User: Which surface does this antibody Fv cover on large ribosomal subunit protein uL18?

Target sequence: MKSNDIKKKRRLRRKLSVRKEISGTPDKPRMTVTKSLKHIYAQIIDDEQGKTLAFASTLNKDVAEKVTPKTKKIEKSKLVGAAIAKAAIEKNIKKVAFDRNGYLYHGRIKALADAARENGLEF

Starting design: VH: QVQLVQSGAEVKKPGASVKVSCKAFGYNIEIAGLHWVRQAPGQGLEWVGWIMPAFGYTNYAQKFQGRVTMTRDTSISTAYMELSRLRSDDTAVYYCARVGKEGNSLGIWGQGTMVTVSS VL: DIQMTQSPSSVSASVGDRVTIACRASESISNKLNWYQQRPGKAPQLLIYAADNLESGVPSRFSGSGSGTDFTLTINSLQPEDFATYYCQQGDVRALTFGGGTKLEIK

Modelled complex:
């Protein structure tokens, strides 16, 4: 019984890992997001080469200079969405596979994704 | 509250240029893409292009490439569309519109600017 | 560009009728189809976004359905203020494109 419980956990872990894993290709790289209390980050990754193709965050200069003390977190997320879209387009990346990185698709994550789409990324 | 207010009607001769303004009230113009859509009298809606106001990136419908320029001045919350080498079939109402909640919908529209091109 | 074919081009109907307007995309646009109402002399107004979501302040007699290439706007129990032209628009790719419009006229 203990051995069977260990096998079940390993099997479930592998299933969850496979289901969670969204692998980007050169033609459709993976865009993933990370957030903290004050910041949000997006990057576009070629999983076949293990390279980050584009990156944007609330810490980047071109985003930070547009932020004021009145700028809400949702608005900051939209600016990052616009910035990652611009960076992608400059590198001829039009299509991405969106990986919400285990976050729920609402709030700041949704705001970033929506802004990226309206600014030219397809997903 | 949130609204887009456009400049007034224009009458132009063929070959001239027109610059239509679109001022945003009640939101940060940099947070959303801004589209331009026109409608000739008695006709349907036609997409002209859009601008990403935060960074100034633009994309234009192919038929307007080389004749349209979209800009913005974020310090006064205003976007502009300039159309050059005007012809009579450019006579239309020109709308600016902000993206809505999702689906690349256009949730907030300006009142429109009539541009009449006549000899 | 994705072509949007809207039908019918005009509809004549009575107050209280149910009206259905169809919109077809030349290729799949998933659920990224939006509907607008335009009253004479006014700017268009968003009614339905992302196929079936009612915009805030729009009466519940309006509904949208469909996905992929075929979409429908339905007006249940037509009211006098619904007398307008209706446009569909795909938001999946740029250039954004609109249907040709459906003029709804009261008998």

Reply: It covers a mostly helical surface, where charged side chains mix with small nonpolar patches. All structures and binding changes here are computational predictions, not observations. HC and LC mark the antibody's heavy and light chains, each numbered sequentially rather than by an antibody scheme.

User: Up, down, or flat: how does HC I31K+K101A affect binding?

Reply: Down, by prediction. HC I31 in CDR-H1 rests against target E75, while HC K101 in CDR-H3 only grazes target D114. The variant has no reliable pose, so the cause is unclear.

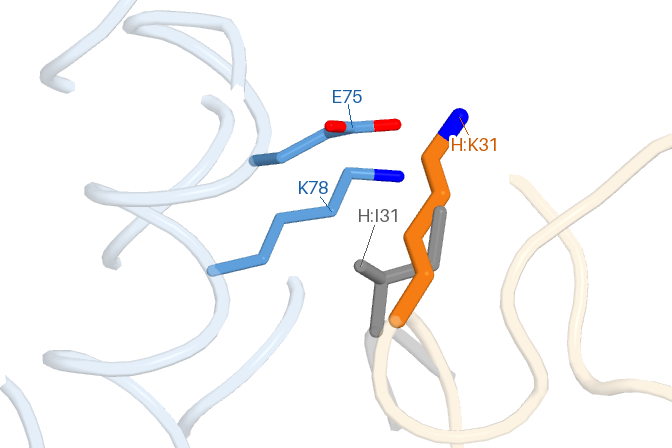
HC I31K overlaid on the baseline pose near target E75 and K78, with the old side chain gray, the new one orange and target residues blue. These views use one predicted model apiece and draw its polar contacts as dashes; the text follows the consensus of the predictions, so the two can differ.

User: Consider HC E30W+F55Q. Does it raise, lower, or preserve binding?

Reply: It is predicted to lower it. HC E30 forms a salt bridge with target K66, and HC F55 in CDR-H2 lies against target D62, K66, A82, A83 and K86. The new contacts are uncertain, but losing either the charge or the phenyl ring could hurt.

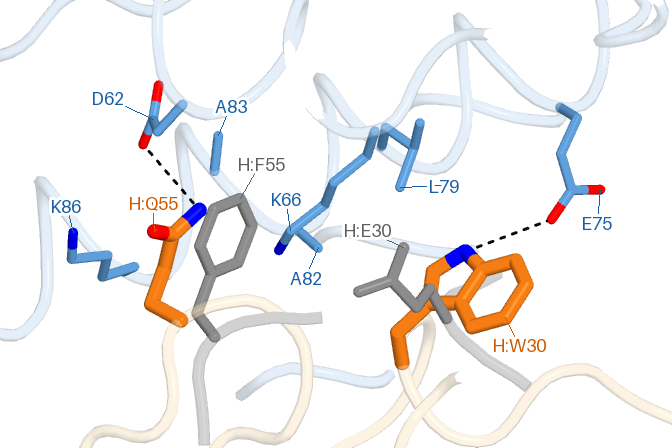
HC E30W+F55Q beside target residues including D62, K66, A82 and K86.

User: Does HC W50F+M52T improve recognition of the target?

Reply: No, predicted recognition worsens. Both original CDR-H2 residues touch target N119, and HC M52 also meets target A82 and K86. Smaller side chains may fall short, though the variant cannot be placed with confidence.

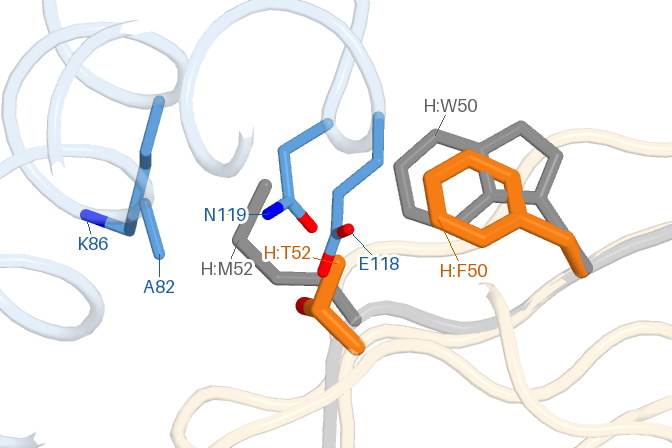
HC W50F+M52T overlaid on the baseline pose near target A82, K86, E118 and N119.

User: What happens to binding with HC M52N+V99H?

Reply: It is predicted to rise sharply, and this becomes the baseline. HC N52 trades methionine's packing for a hydrogen bond to the backbone of target A82. HC H99 in CDR-H3 lies against target E118, as valine does. That glutamate also gains packing from HC A32 and a salt bridge from HC R98, while HC K101 approaches the like charge of target K110. This step alone cannot credit either substitution.

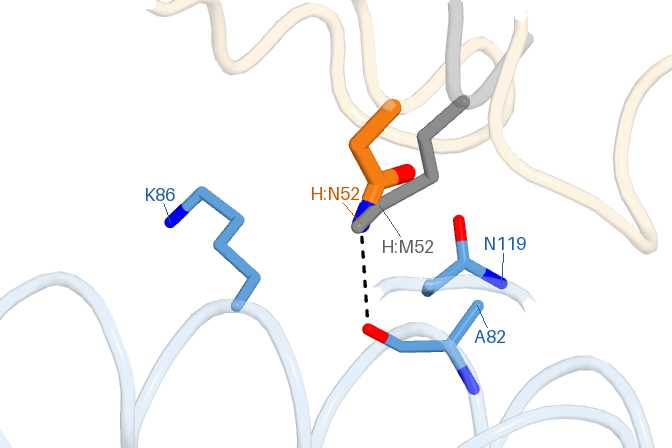
HC M52N beside target A82, K86 and N119.

User: Is HC F55T a stronger or weaker binder than the baseline?

Reply: Much weaker, by prediction, with no dependable pose. Threonine is probably too small to span the patch that phenylalanine covers, between target D62 and K66 on one side and A82, A83 and K86 on the other.

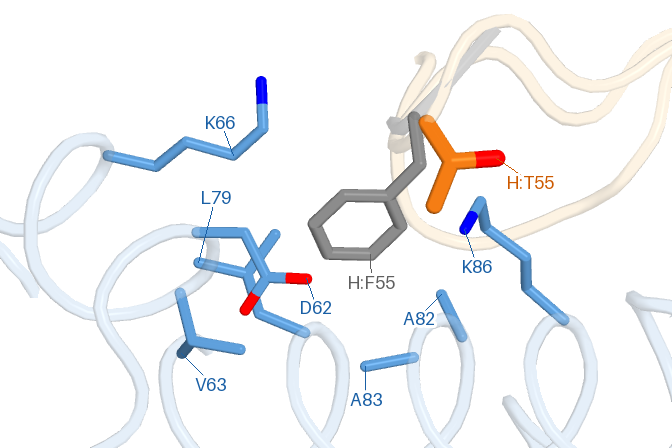
HC F55T overlaid on the baseline pose near target D62, K66, A82, A83 and K86.

User: Does binding go up, down, or stay flat with HC K101H?

Reply: Far down, in the model. In this baseline, HC K101 lies along target D114 and E118 and forms a salt bridge with D114. Histidine's placement is unresolved, but being shorter and mostly neutral, it probably cannot keep that bridge.

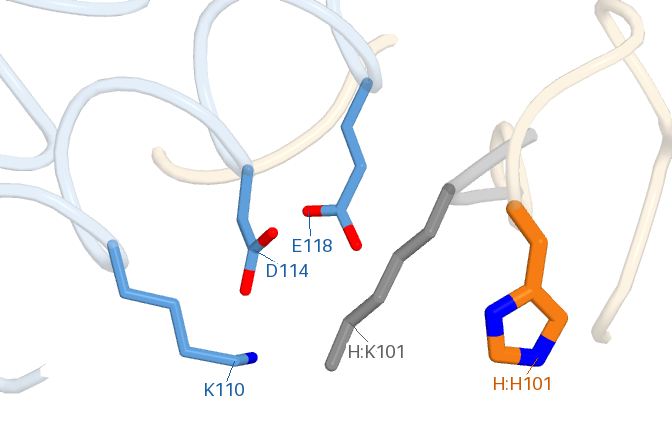
HC K101H overlaid on the baseline pose near target K110, D114 and E118.

User: Take HC H99Y+K101H. Does it raise, lower, or preserve binding?

Reply: It lowers predicted binding. HC Y99 still meets target E118, but HC H101 has no lasting contact. The pose shifts: HC I31 leaves target K78 and N119 for E75, and HC A32 loses target E118. New hydrogen bonds, from the HC G33 backbone to target E118 and from HC N52 to target N119, apparently do not compensate.

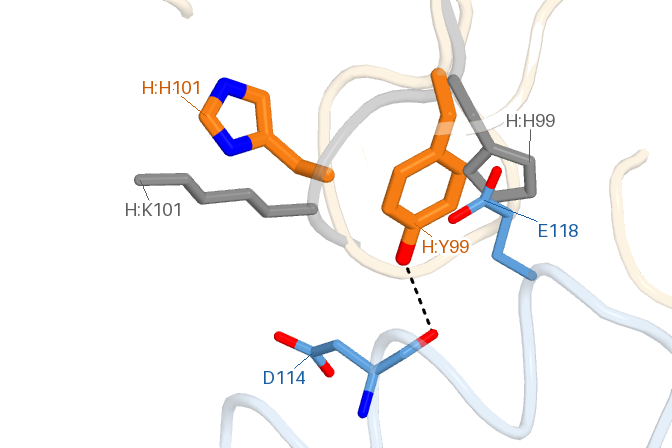
HC H99Y+K101H near target D114 and E118, with the baseline laid onto the new pose.

User: Does HC G33Q + LC R94I confer better recognition?

Reply: No, modelled recognition worsens greatly. The HC G33 backbone hydrogen-bonds to target E118 and N119, while LC R94 in CDR-L3 only brushes target I89 and G120. Without a trustworthy new pose, the contacts do not explain the loss.

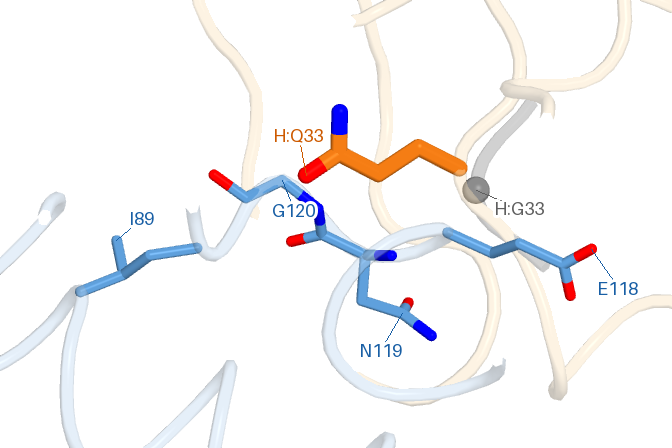
HC G33Q beside target I89, E118, N119 and G120.

User: What becomes of binding with HC A54W+K101Q?

Reply: It is expected to fall steeply. HC A54 hydrogen-bonds to target K66 through its backbone, and tryptophan might crowd that spot. Glutamine at HC 101 lacks the charge to pair with target D114. Either could matter, and no clear pose emerges.

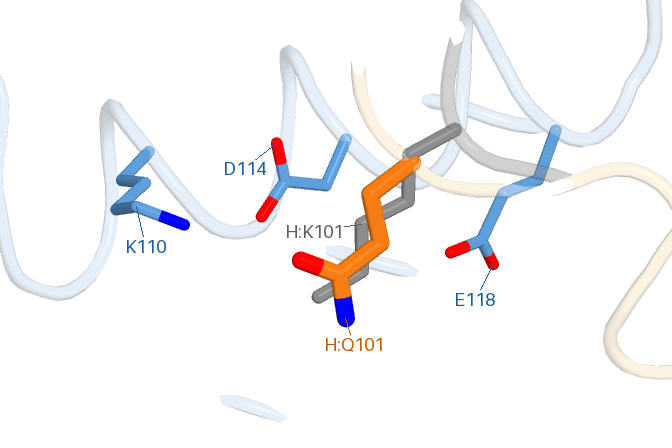
HC K101Q beside target K110, D114 and E118.

User: Is HC A32G + LC D92N stronger or weaker than the baseline?

Reply: Far weaker, as computed, and its placement is uncertain. Glycine removes the HC A32 methyl group beside target E118. Neutralizing LC D92 should ease repulsion from target E122, but forfeits a salt bridge with target K95.

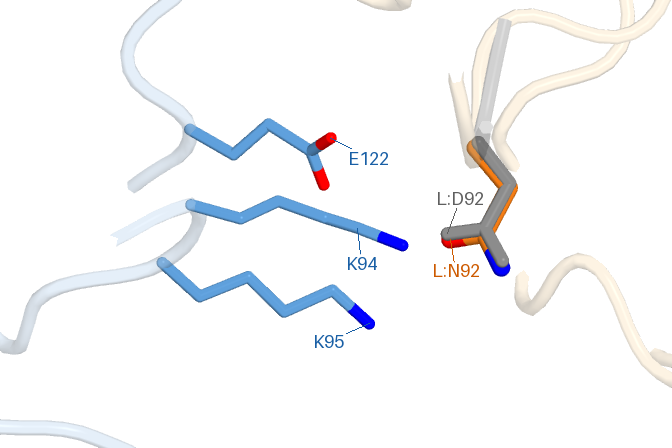
LC D92N overlaid on the baseline pose near target K94, K95 and E122.

User: Up, down, or flat for HC K101N + LC D92E?

Reply: Predicted binding goes far down. Asparagine cannot keep the salt bridge to target D114, while glutamate retains the charge facing target K95 but lengthens the side chain. The pose is unresolved, and the two effects cannot be separated.

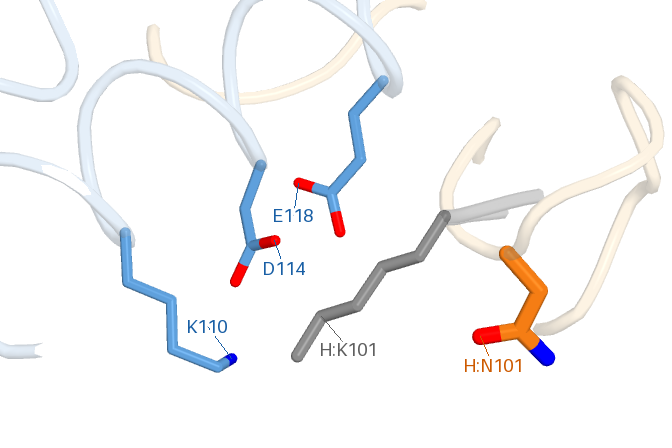
HC K101N overlaid on the baseline pose near target K110, D114 and E118.

User: Consider HC A32G alone. Does it raise, lower, or preserve binding?

Reply: It lowers computed binding greatly, leaving no credible pose. Alanine rests against target E118, so glycine may cost that packing, make CDR-H1 too flexible, or both.

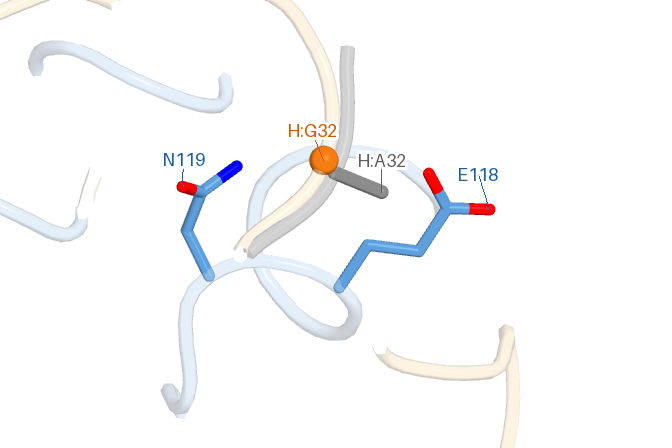
HC A32G beside target E118 and N119.

User: Does HC F55W improve recognition?

Reply: No, it is predicted to worsen. Tryptophan touches the same target residues as phenylalanine. HC N52 switches its hydrogen bond from target A82 to N119, HC N28 gains one to target E75, and HC R72 no longer sits near the like charge of target K66. These contacts do not explain the decline, though the larger ring may fit less well.

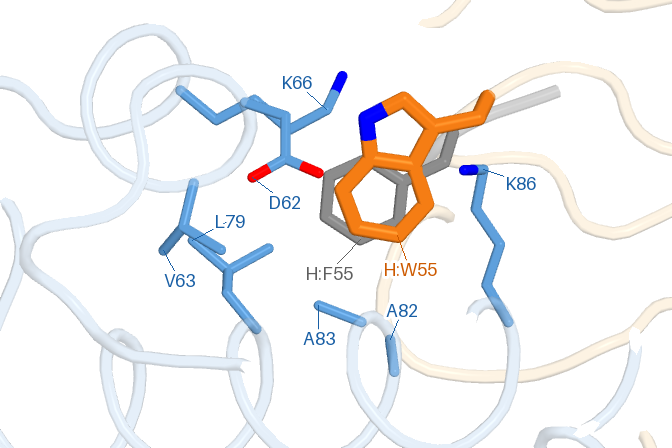
HC F55W among target residues including D62, K66, A82, A83 and K86.

User: What happens to binding with HC G33L+G100R?

Reply: It drops sharply in the prediction. HC G33 holds target E118 and N119 through its backbone, and HC G100 skims target R117 and E118. Added bulk, or a positive charge near target R117, could interfere, but there is no reliable pose to check.

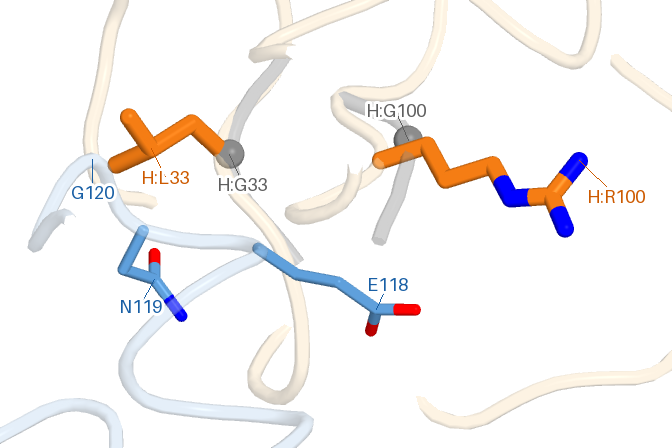
HC G33L+G100R overlaid on the baseline pose near target E118, N119 and G120.

User: Is HC N52M stronger or weaker than the baseline?

Reply: Much stronger, by prediction, and it is carried forward. The restored methionine gives up the hydrogen bond to target A82 and settles against target K86 and N119, suggesting that a long nonpolar side chain suits this spot better. The new baseline differs from the start only by HC V99H, which isolates that substitution as beneficial.

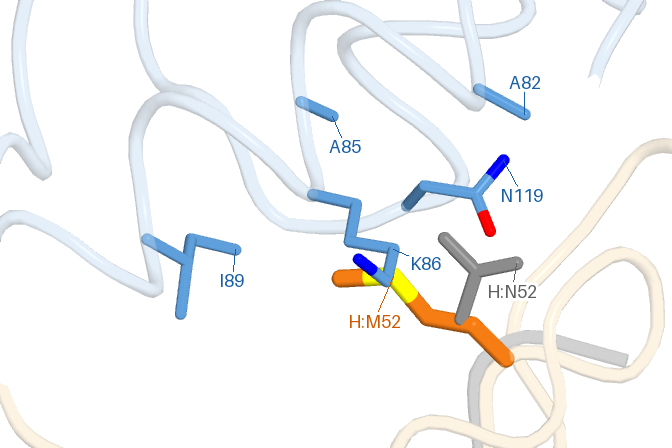
HC N52M beside target A82, A85, K86, I89 and N119.

User: Does HC W50N+F55N send binding up, down, or leave it flat?

Reply: Far down, the model predicts. HC W50 now contacts target I89 and N119, and HC F55 covers the patch around target A82 and A83. The new arrangement is uncertain, but small polar side chains probably cannot replace that aromatic packing.

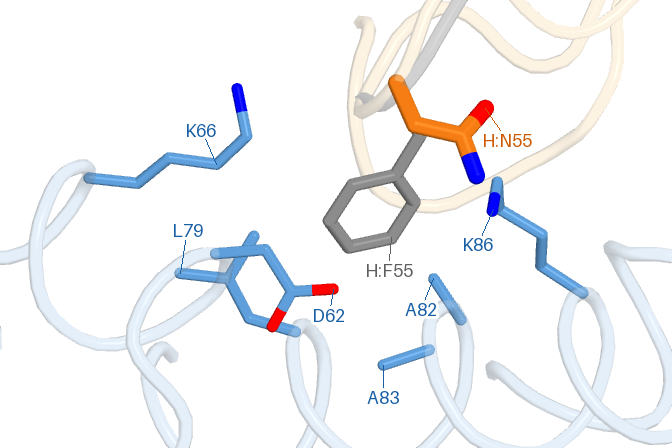
HC F55N overlaid on the baseline pose near target D62, K66, A82, A83 and K86.

User: Consider HC A32P+G33L. Does it raise, lower, or preserve binding?

Reply: It raises predicted binding and becomes the baseline. HC P32 only grazes target E118 and N119, while HC L33 keeps the backbone hydrogen bond to E118 and leans against N119. HC I31 gains contact with target A115, although HC W50 loses target N119 and HC R98 loses its bridge to target E118. Proline may shape the loop to accommodate leucine, but neither substitution is tested alone.

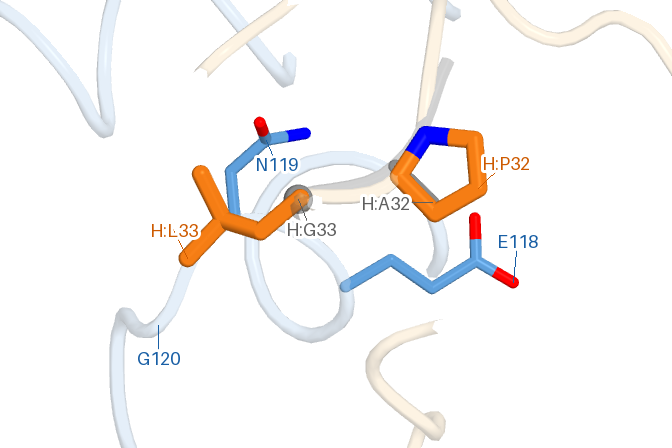
HC A32P+G33L beside target E118, N119 and G120.

User: Which design is best overall?

Reply: The one carrying HC A32P+G33L+V99H. It is predicted to bind far better than the start, with a confidently modelled interface.

Final design: VH: QVQLVQSGAEVKKPGASVKVSCKAFGYNIEIPLLHWVRQAPGQGLEWVGWIMPAFGYTNYAQKFQGRVTMTRDTSISTAYMELSRLRSDDTAVYYCARHGKEGNSLGIWGQGTMVTVSS VL: DIQMTQSPSSVSASVGDRVTIACRASESISNKLNWYQQRPGKAPQLLIYAADNLESGVPSRFSGSGSGTDFTLTINSLQPEDFATYYCQQGDVRALTFGGGTKLEIK

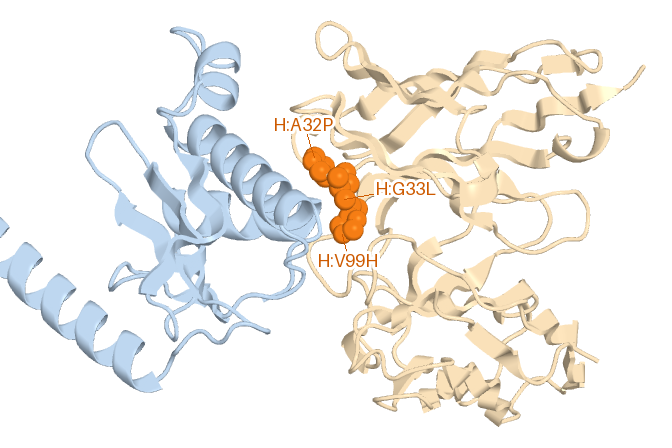
The final complex, with the target pale blue, the binder pale orange and side chains that differ from the start as orange spheres.

User: What does this target want from a binder?

Reply: The predictions favor an interface carried by the heavy chain. Across target K66, A82, K86 and I89, they favor nonpolar packing, with phenylalanine at HC 55 and methionine at HC 52. Aromatic HC W50 and Y57 and acidic HC E30 support that patch, though none is tested alone.

Around target D114, E118 and N119, they favor histidine at HC 99, lysine at HC 101 for its salt bridge, and the proline and leucine pair at HC 32 and 33, which preserves the backbone hydrogen bond to target E118.

They argue against shrinking or enlarging HC F55, putting a short polar residue at HC 52, removing the charge at HC 101, or placing glycine at HC 32. Leucine at HC 33 needs judging in context, since it fares poorly with HC G100R in one baseline and well with HC A32P in another.